The target is a DNA binding domain-containing protein of the excisionase family, from Sphingomonadaceae.

Target sequence, possibly a single domain: MIRKVKSEASVYASTDMVVASPLAVRVPQAVAMLGISRSKLYEFIQSGEIEIVKIGRATLLPVDGLGRFLEKHRNIQNPDA

Starting nanobody, numbered sequentially along the chain: QVQLVESGGALVQPGGSLRLSCAASGFTISNGVLRWYRQAPGKEREWVAGMMDDESYTSYEDSVKGRFTISRDDARNTVYLQMNSLKPEDTAVYYCNVNSSGNYWGQGTQVTVSS

This is the structural model for those sequences.
């Protein structure tokens, strides 16, 4: 059941639907999205390669920052792949 | 005013040890992601060690694993880097970084490892 049905935006607001385009995610979701271990994600956060935003105690990872991280690591220096 | 001040850098012989301190004022470190970086002459600054904001995880650059330890003392609002078995390759200016309500940097402290 959709609690808010007003416009096209309400398709994304359904609590039972997968959110297609969140602005930022927390660590467990980022792990799932990147396909790397939590330990490895923490290393990239600590190294500064993956951007975080602190809001109070919450650690958020901007989704566009995850994209930039992947683009930076996608390269021809891995020719055997 | 947010301020991070590193201290403890010195000249030391290979195999020696040093402990660096990074004292924060104007905010508490307890909610920050804590990091140490270093910059050797003629090289880009590189990450050395980090600690998550809830102390649940620490990590280290491969070349310092087992020799360096990041820690914190919330009562003194201070981050530490214990450096053991120092090598000439560890010679650098070491920088403290705290990512909390802002992303703050210290001024650096010089570590020189030479016989």
């Amino acid at each position: 059941m959709i609690r808010k049905v007003k416009s096209e935006a309400s398709v994304y607001a359904s609590t039972d639907m997968v959110v297609a385009s969140p602005l930022a995610v927390r660590v467990p979701q980022a792990v799932a999205m990147l396909g790397i271990s939590r330990s490895k994600l923490y290393e990239f956060i600590q190294s500064g390669e993956i951007e975080i935003v602190k809001i109070g105690r919450a650690t958020l990872l901007p989704v566009d920052g995850l994209g930039r991280f992947l683009e930076k690591h996608r390269n021809i220096q891995n020719p055997d792949a | 005013q947010v301020q991070l001040v590193e201290s403890g850098g010195a000249l030391v012989q290979p195999g020696g040890s040093l402990r660096l301190s990074c004292a924060a004022s104007g905010f508490t470190i307890s909610n920050g992601v804590l990091r140490w970086y270093r910059q050797a002459p003629g090289k880009e600054r590189e990450w050395v060690a980090g600690m998550m904001d809830d102390e649940s995880y620490t990590s280290y650059e491969d070349s310092v694993k087992g020799r360096f330890t990041i820690s914190r003392d919330d009562a003194r609002n201070t981050v530490y880097l214990q450096m053991n078995s120092l090598k000439p390759e560890d010679t650098a200016v070491y920088y403290c970084n705290v990512n909390s309500s802002g992303n703050y940097w210290g001024q650096g402290t010089q570590v020189t490892v030479s016989s």

All structures and outcomes here are computed, so better and worse refer to predictions and never to measured affinity.

The first mutant, V33I/R35H, is predicted to bind far worse than the starting design, and cannot be placed reliably on the target. In the nanobody's CDR1, V33 lies against the target's I52, while R35 hydrogen-bonds to the backbone of target I45 and Q46. Histidine probably lacks the reach for those bonds, though the larger isoleucine may share the blame.

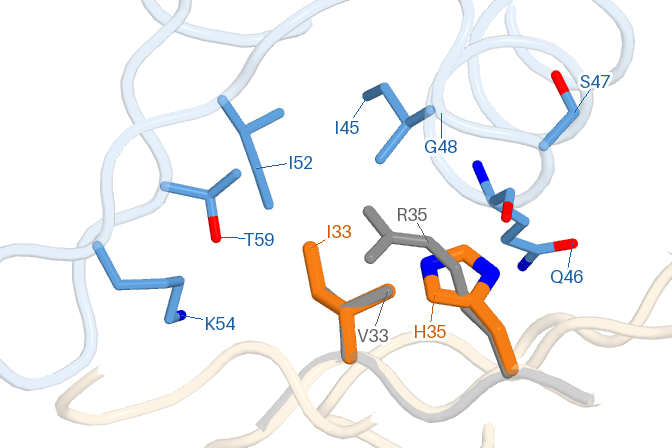
V33I/R35H overlaid on the earlier pose near target I45, Q46 and I52, with old side chains gray, new ones orange and target residues blue. Each close-up shows one of several predicted models, with close polar atoms joined by dashes; only those that persist from model to model count as bonds in the text.

M52D/S59F, in CDR2, also gives a large predicted loss and an uncertain pose. The binder's M52 rests on Y42, I45 and Q46 of a target helix, and its S59 hydrogen-bonds to Q46. A carboxylate suits that largely nonpolar patch poorly, and phenylalanine has no hydroxyl to offer, so either could be responsible.

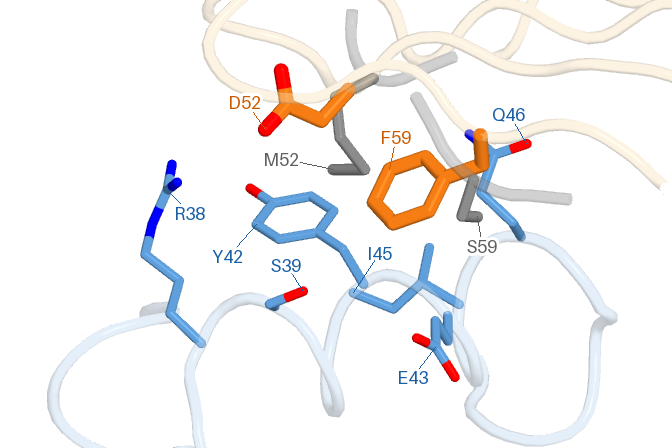
M52D/S59F beside target Y42, E43, I45 and Q46.

R35E/N99T is far inferior to the start by the score, again without a dependable pose. Glutamate cannot donate hydrogen bonds to the backbone carbonyls that R35 presumably engages. The change at CDR3 residue N99, which leans on target I52, cannot be judged separately.

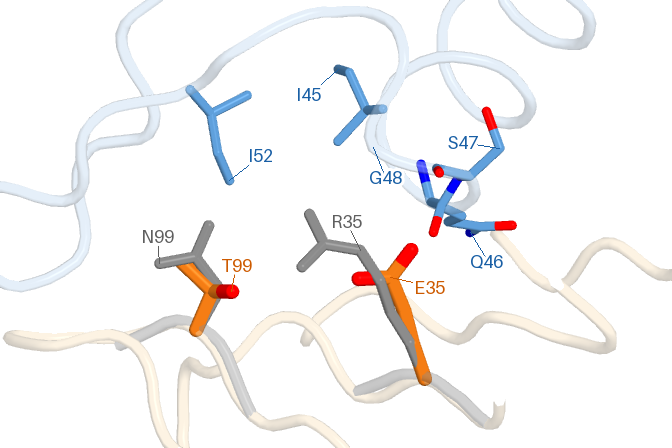
R35E/N99T superimposed on the earlier pose, with target I45, Q46 and I52.

N31D/S100A brings a predicted gain and becomes the running best. The binder's N31 simply lay against R57 in a target loop; D31 keeps that contact, adds a salt bridge to it and makes a backbone hydrogen bond with target K54. Position 100 only grazes K54 as either serine or alanine. Elsewhere, binder V33 picks up target I45, and binder D53 loses its hydrogen bond to target T59. An acid beside two basic residues is the likelier source of the gain, although the mutations are not separated.

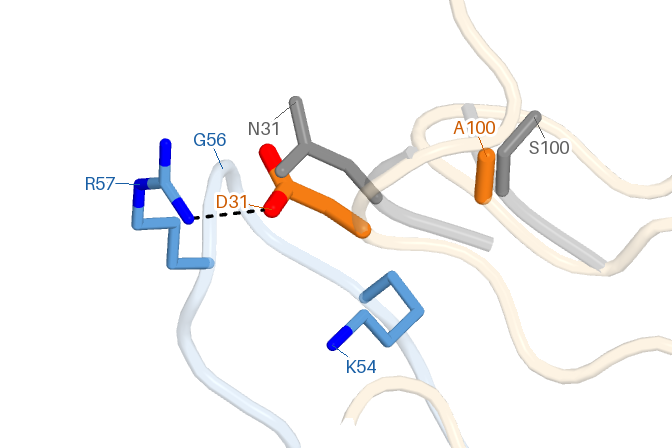
N31D/S100A with target K54, G56 and R57.

Adding D53E is expected to enhance affinity, and this mutant takes over as the running best. The CDR2 glutamate keeps the aspartate's salt bridge to target K54 and recovers the hydrogen bond to target T59, while binder V33 now also touches target Q46. One extra methylene apparently lets the acid serve both strand residues at once.

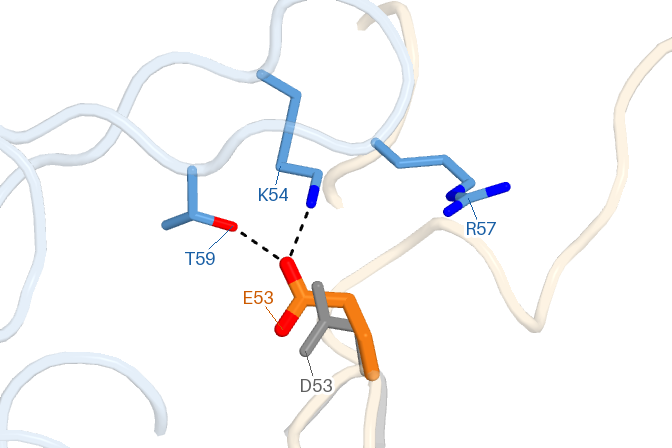
D53E among target K54, R57 and T59.

G50S/E53Q is computed to be strongly unfavorable, and the pose becomes unreliable. Glutamine has the length of the binder's E53 but not the charge for its salt bridge to target K54. Serine, meanwhile, adds a polar side chain where CDR2's G50 just brushes target Q46. Both are plausible liabilities.

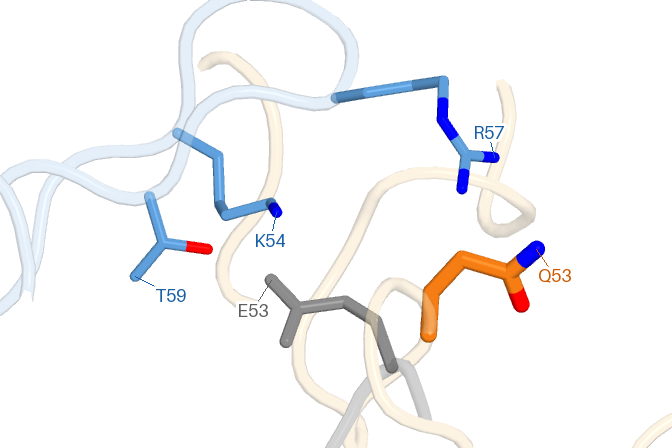
The E53Q mutation with target K54, R57 and T59.

R35T on its own produces a large predicted loss, leaving no well-defined complex. This isolates the binder's arginine. Threonine is probably much too short to reach the backbone of target I45 and Q46, near the end of their helix, where exposed carbonyls are natural partners for a guanidinium group.

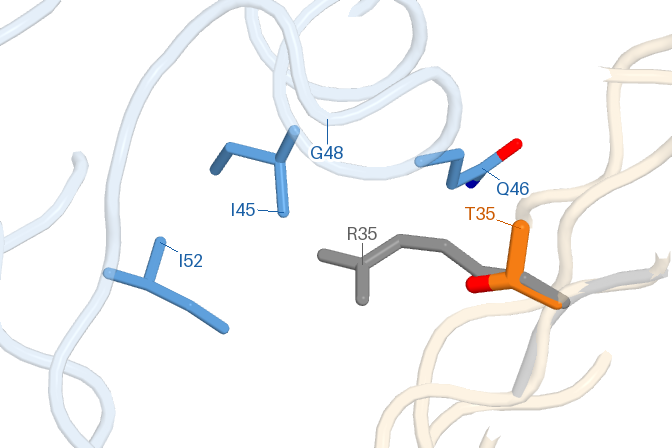
R35T laid onto the earlier pose, near target I45, Q46 and G48.

S30Y/Y57R is predicted to bind better and is the new running best. In CDR1, S30 had no consistent partner, whereas Y30 lies against the target's R57 and makes a backbone hydrogen bond with it. Binder E53 now engages that arginine too, and D31 touches target G56, although the V33 contact with target Q46 and the S59 contact with target E43 drop away. The binder's own new R57, in CDR2, does what the tyrosine did, contacting target Y42 and bonding through backbone to Q46. The contacts thus point toward Y30, without proving it responsible.

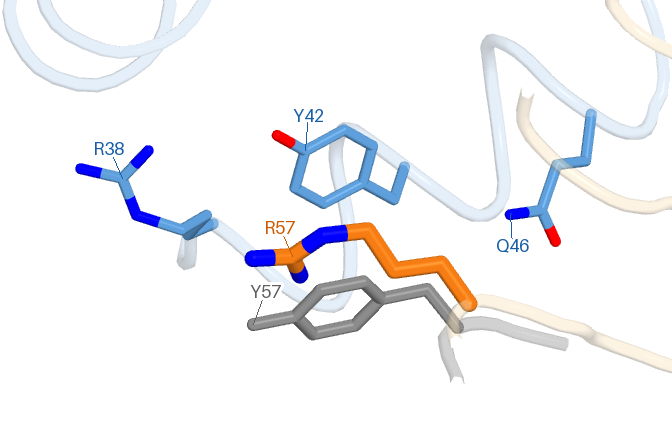
The binder's Y57R mutation with target R38, Y42 and Q46.

With G32M/S59I, the prediction is a large loss against the running best. The binder's I59 touches target Y42, E43 and Q46, but gives up the serine's hydrogen bonds to Q46. M32, like the glycine before it, only skims target K54. Binder Y30 loses its backbone bond to target R57, and V33 loses target I45. A D31 salt bridge to target R57 and an additional W47 hydrogen bond to target Q46 do not compensate. The cost may come from the missing hydroxyl, from a glycine that CDR1 needs for its shape, or from both.

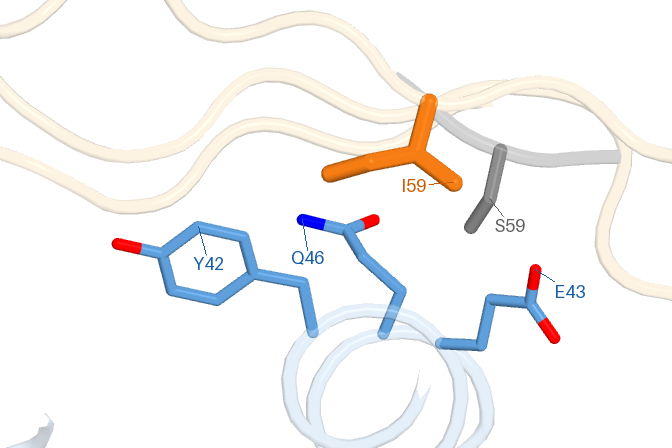
S59I against target Y42, E43 and Q46.

T58S/N99M leaves predicted binding essentially unchanged, so the running best stands. The binder's residue 58 remains marginal to target Q46, and M99 rests on target I52 as N99 did. That contact seems not to need the asparagine's amide.

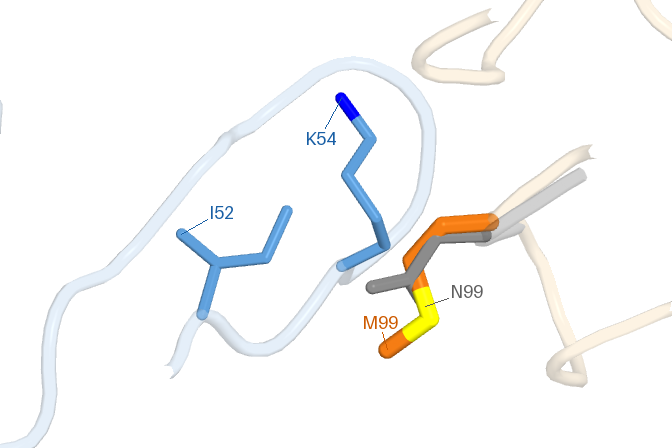
N99M near target I52 and K54.

R35T/E53Q is expected to reduce affinity sharply, and yields no trustworthy pose. It removes the binder arginine that holds the target's helix backbone, together with the charge that pairs with target K54. Since R35T alone was already this damaging in an earlier design, we learn little about E53Q.

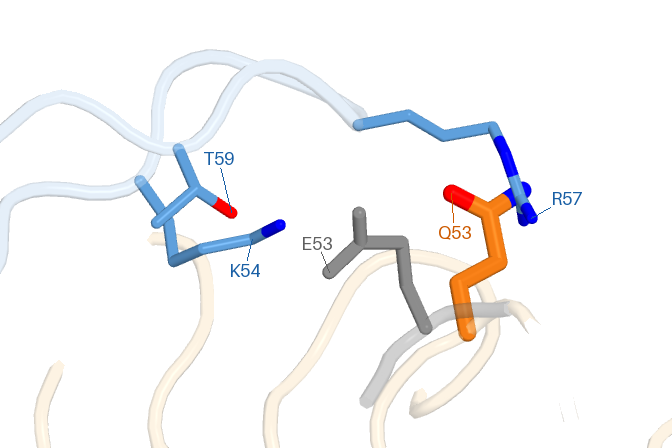
E53Q overlaid on the earlier pose, with target K54, R57 and T59.

Y30S/D31G is inferior to the running best by the score. The binder's S30 has none of the tyrosine's hold on target R57. G31 keeps the backbone bond to target K54 but loses the contacts with G56 and R57, and binder E53 also lets go of that arginine. The complex persists, which suggests that gripping this target loop strengthens the modelled interface without being indispensable.

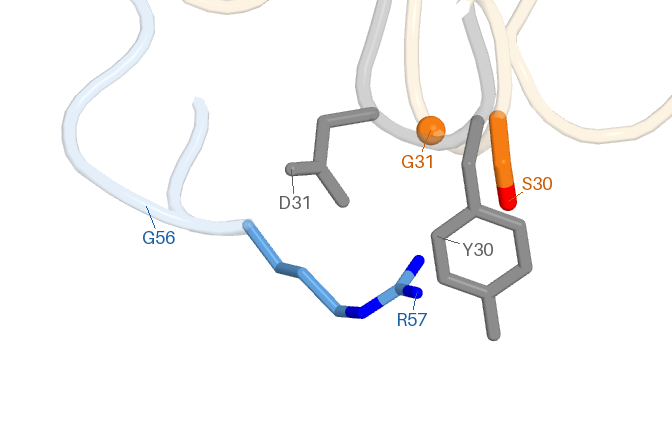
Y30S/D31G beside target G56 and R57.

V33L, conservative as it looks, is predicted to bind far worse. The binder's valine touches both I45 and I52 of the target; leucine keeps only I52, and binder N99 loses its own contact with I52. Binder S59 regains target E43, to no evident benefit. This hydrophobic spot appears to be selective for size and shape, with the longer side chain perhaps disturbing its neighbors.

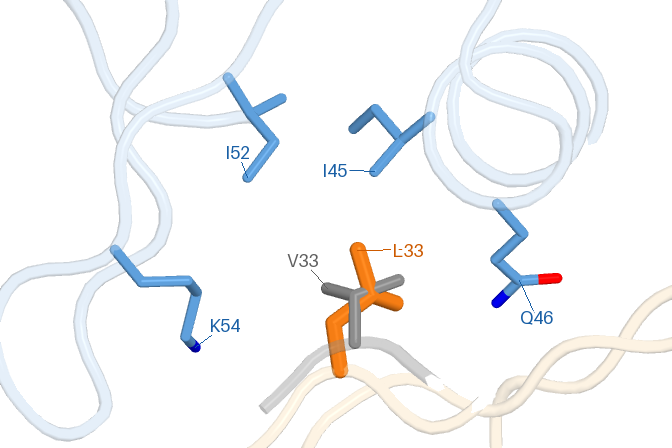
V33L with target I45, Q46 and I52.

The binder mutation R57M is computed to be about neutral and is not carried forward. Methionine preserves the contact with target Y42 and the backbone hydrogen bond to Q46. A like-charge approach between binder R72 and the target's R57 disappears, with no clear benefit. Tyrosine, arginine and methionine all make the same two contacts here, so a sizeable side chain of any of these kinds seems to serve.

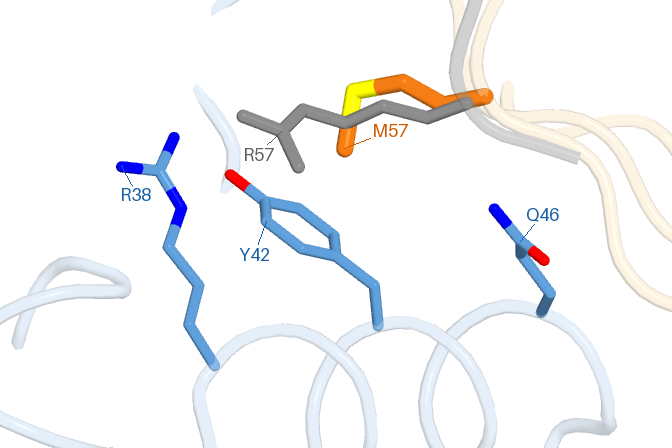
The binder's R57M mutation with target R38, Y42 and Q46.

For G50E, the predicted loss is large and the binding mode is no longer well defined. The binder's glycine sits at the edge of target Q46, close to where R35 and M52 meet the helix. A glutamate there would plausibly be partly buried, and might compete with the target for R35.

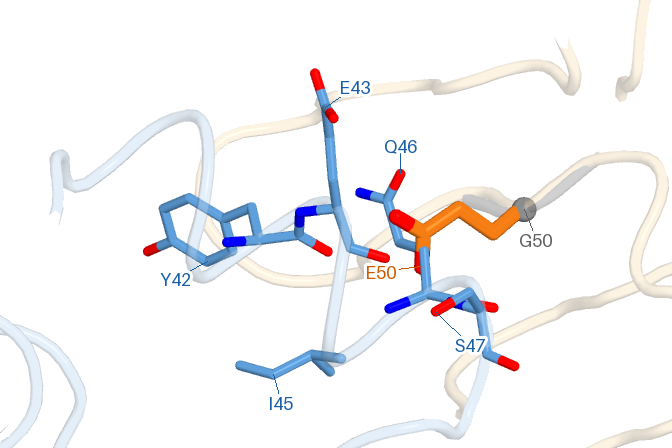
G50E superimposed on the earlier pose, with target Y42, I45, Q46 and S47.

R35Y is expected to reduce affinity greatly, with no convincing placement on the target. Tyrosine is long and can donate a hydrogen bond, but a rigid ring with one hydroxyl apparently cannot replace the binder arginine's bonds to the backbone of both target I45 and Q46. Size alone is not enough at this position.

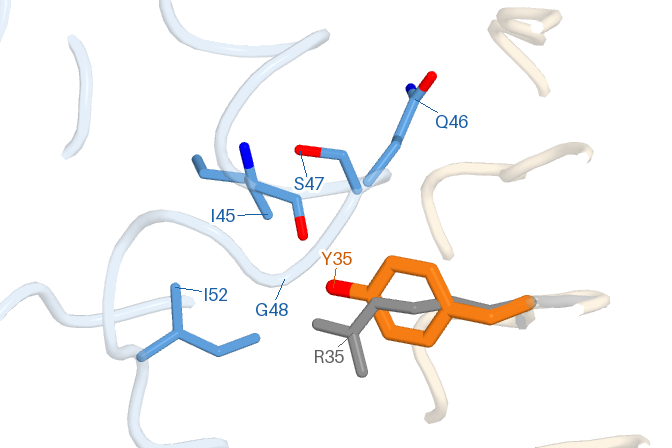
R35Y laid onto the earlier pose, near target I45, Q46 and S47.

Y30W/G50K is likewise predicted to bind much worse, and its pose is unresolved. Tryptophan could in principle lie against target R57 as the binder's Y30 does. Lysine is the stronger suspect, because it puts a charge beside target Q46 where glutamate was already poorly tolerated, but the pair leaves tryptophan's effect unknown.

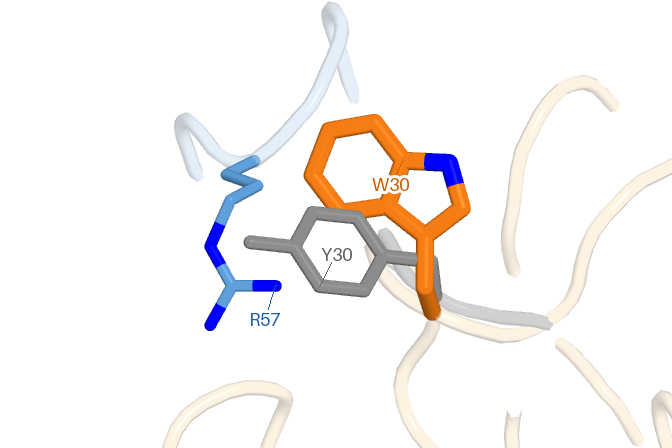
Y30W overlaid on the earlier pose beside target R57.

M51N is computed to be highly unfavorable, although this CDR2 residue hardly meets target Q46 before or after. The changes are all elsewhere. Binder E53 loses its salt bridge to target K54, Y30 its backbone bond to target R57, and V33 its contact with target I45. New links from binder D31, D54 and E55 to target R57, Y42 and R38, respectively, do not make up for this. The methionine may support CDR2 from within, so that replacing it shifts the loop.

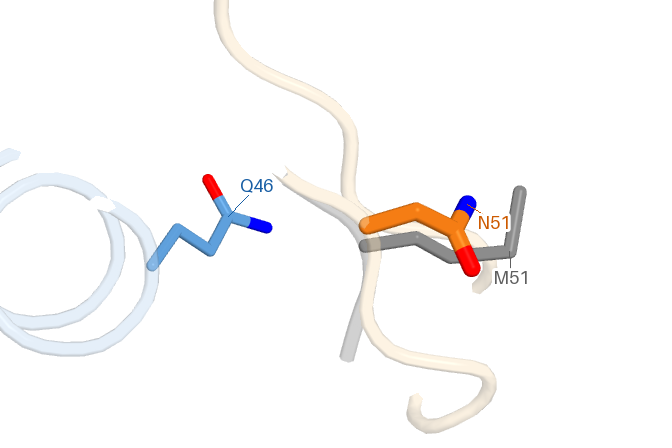
M51N with target Q46.

G50F gives a predicted loss, though a milder one than glutamate at the same position, and the complex holds together. The ring makes real contact with target I45 and Q46, but binder V33 loses I45, R35 no longer lies against Q46, and D31 loses its backbone bond to target K54. Binder D31, Y37 and N99 gain interactions with target R57, S47 and I52, respectively, without recovering the difference. A nonpolar group seems easier to accommodate here than a charged one, yet still displaces useful contacts.

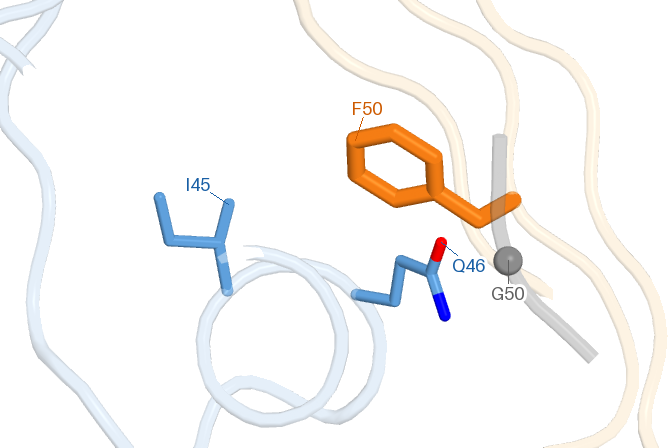
G50F against target I45 and Q46.

The best design overall is therefore the one reached with S30Y/Y57R. It carries S30Y/N31D/D53E/Y57R/S100A and is predicted to bind far better than the start, with a confidently modelled interface.

Final sequence: QVQLVESGGALVQPGGSLRLSCAASGFTIYDGVLRWYRQAPGKEREWVAGMMEDESRTSYEDSVKGRFTISRDDARNTVYLQMNSLKPEDTAVYYCNVNASGNYWGQGTQVTVSS

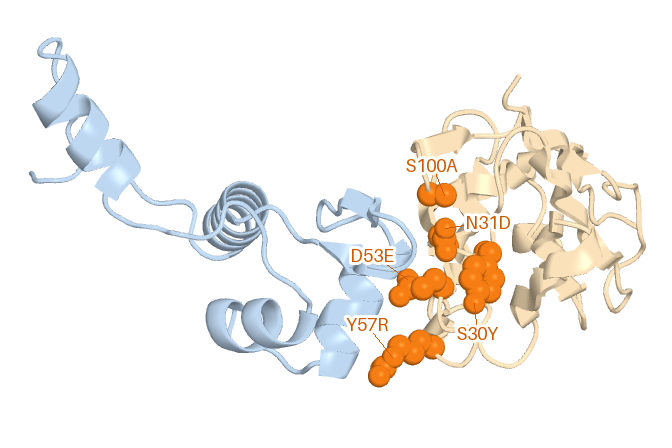
The final complex, with the target pale blue, the binder pale orange and the side chains that differ from the start as orange spheres.

The predictions favor a binder that holds two neighboring parts of this target. The first is the helix running through Y42, I45, Q46 and S47. Here the binder wants arginine at 35 to bond to the backbone, and every mutant that replaces it loses its pose. It also favors a compact valine at 33 between target I45 and I52. Methionine at 52 for the nonpolar surface and serine at 59 for target Q46 are worth keeping, though each is changed only in a pair. Framework Y37 and W47 add hydrogen bonds to the target backbone and are never varied.

The second part is the target's basic stretch from K54 to T59. The predictions favor glutamate over aspartate at binder position 53, where it reaches both K54 and T59. They also favor tyrosine at 30 with aspartate at 31 against the target's R57, although the D31 salt bridge does not persist in the final model. Binder positions 57, 58 and 99 look more forgiving.

The things to avoid are side chains at binder position 50, especially charged ones, leucine at 33, and a small polar residue in place of M51. Added contacts or salt bridges are no guarantee of a predicted gain when they come at the expense of those already holding the helix and the basic stretch.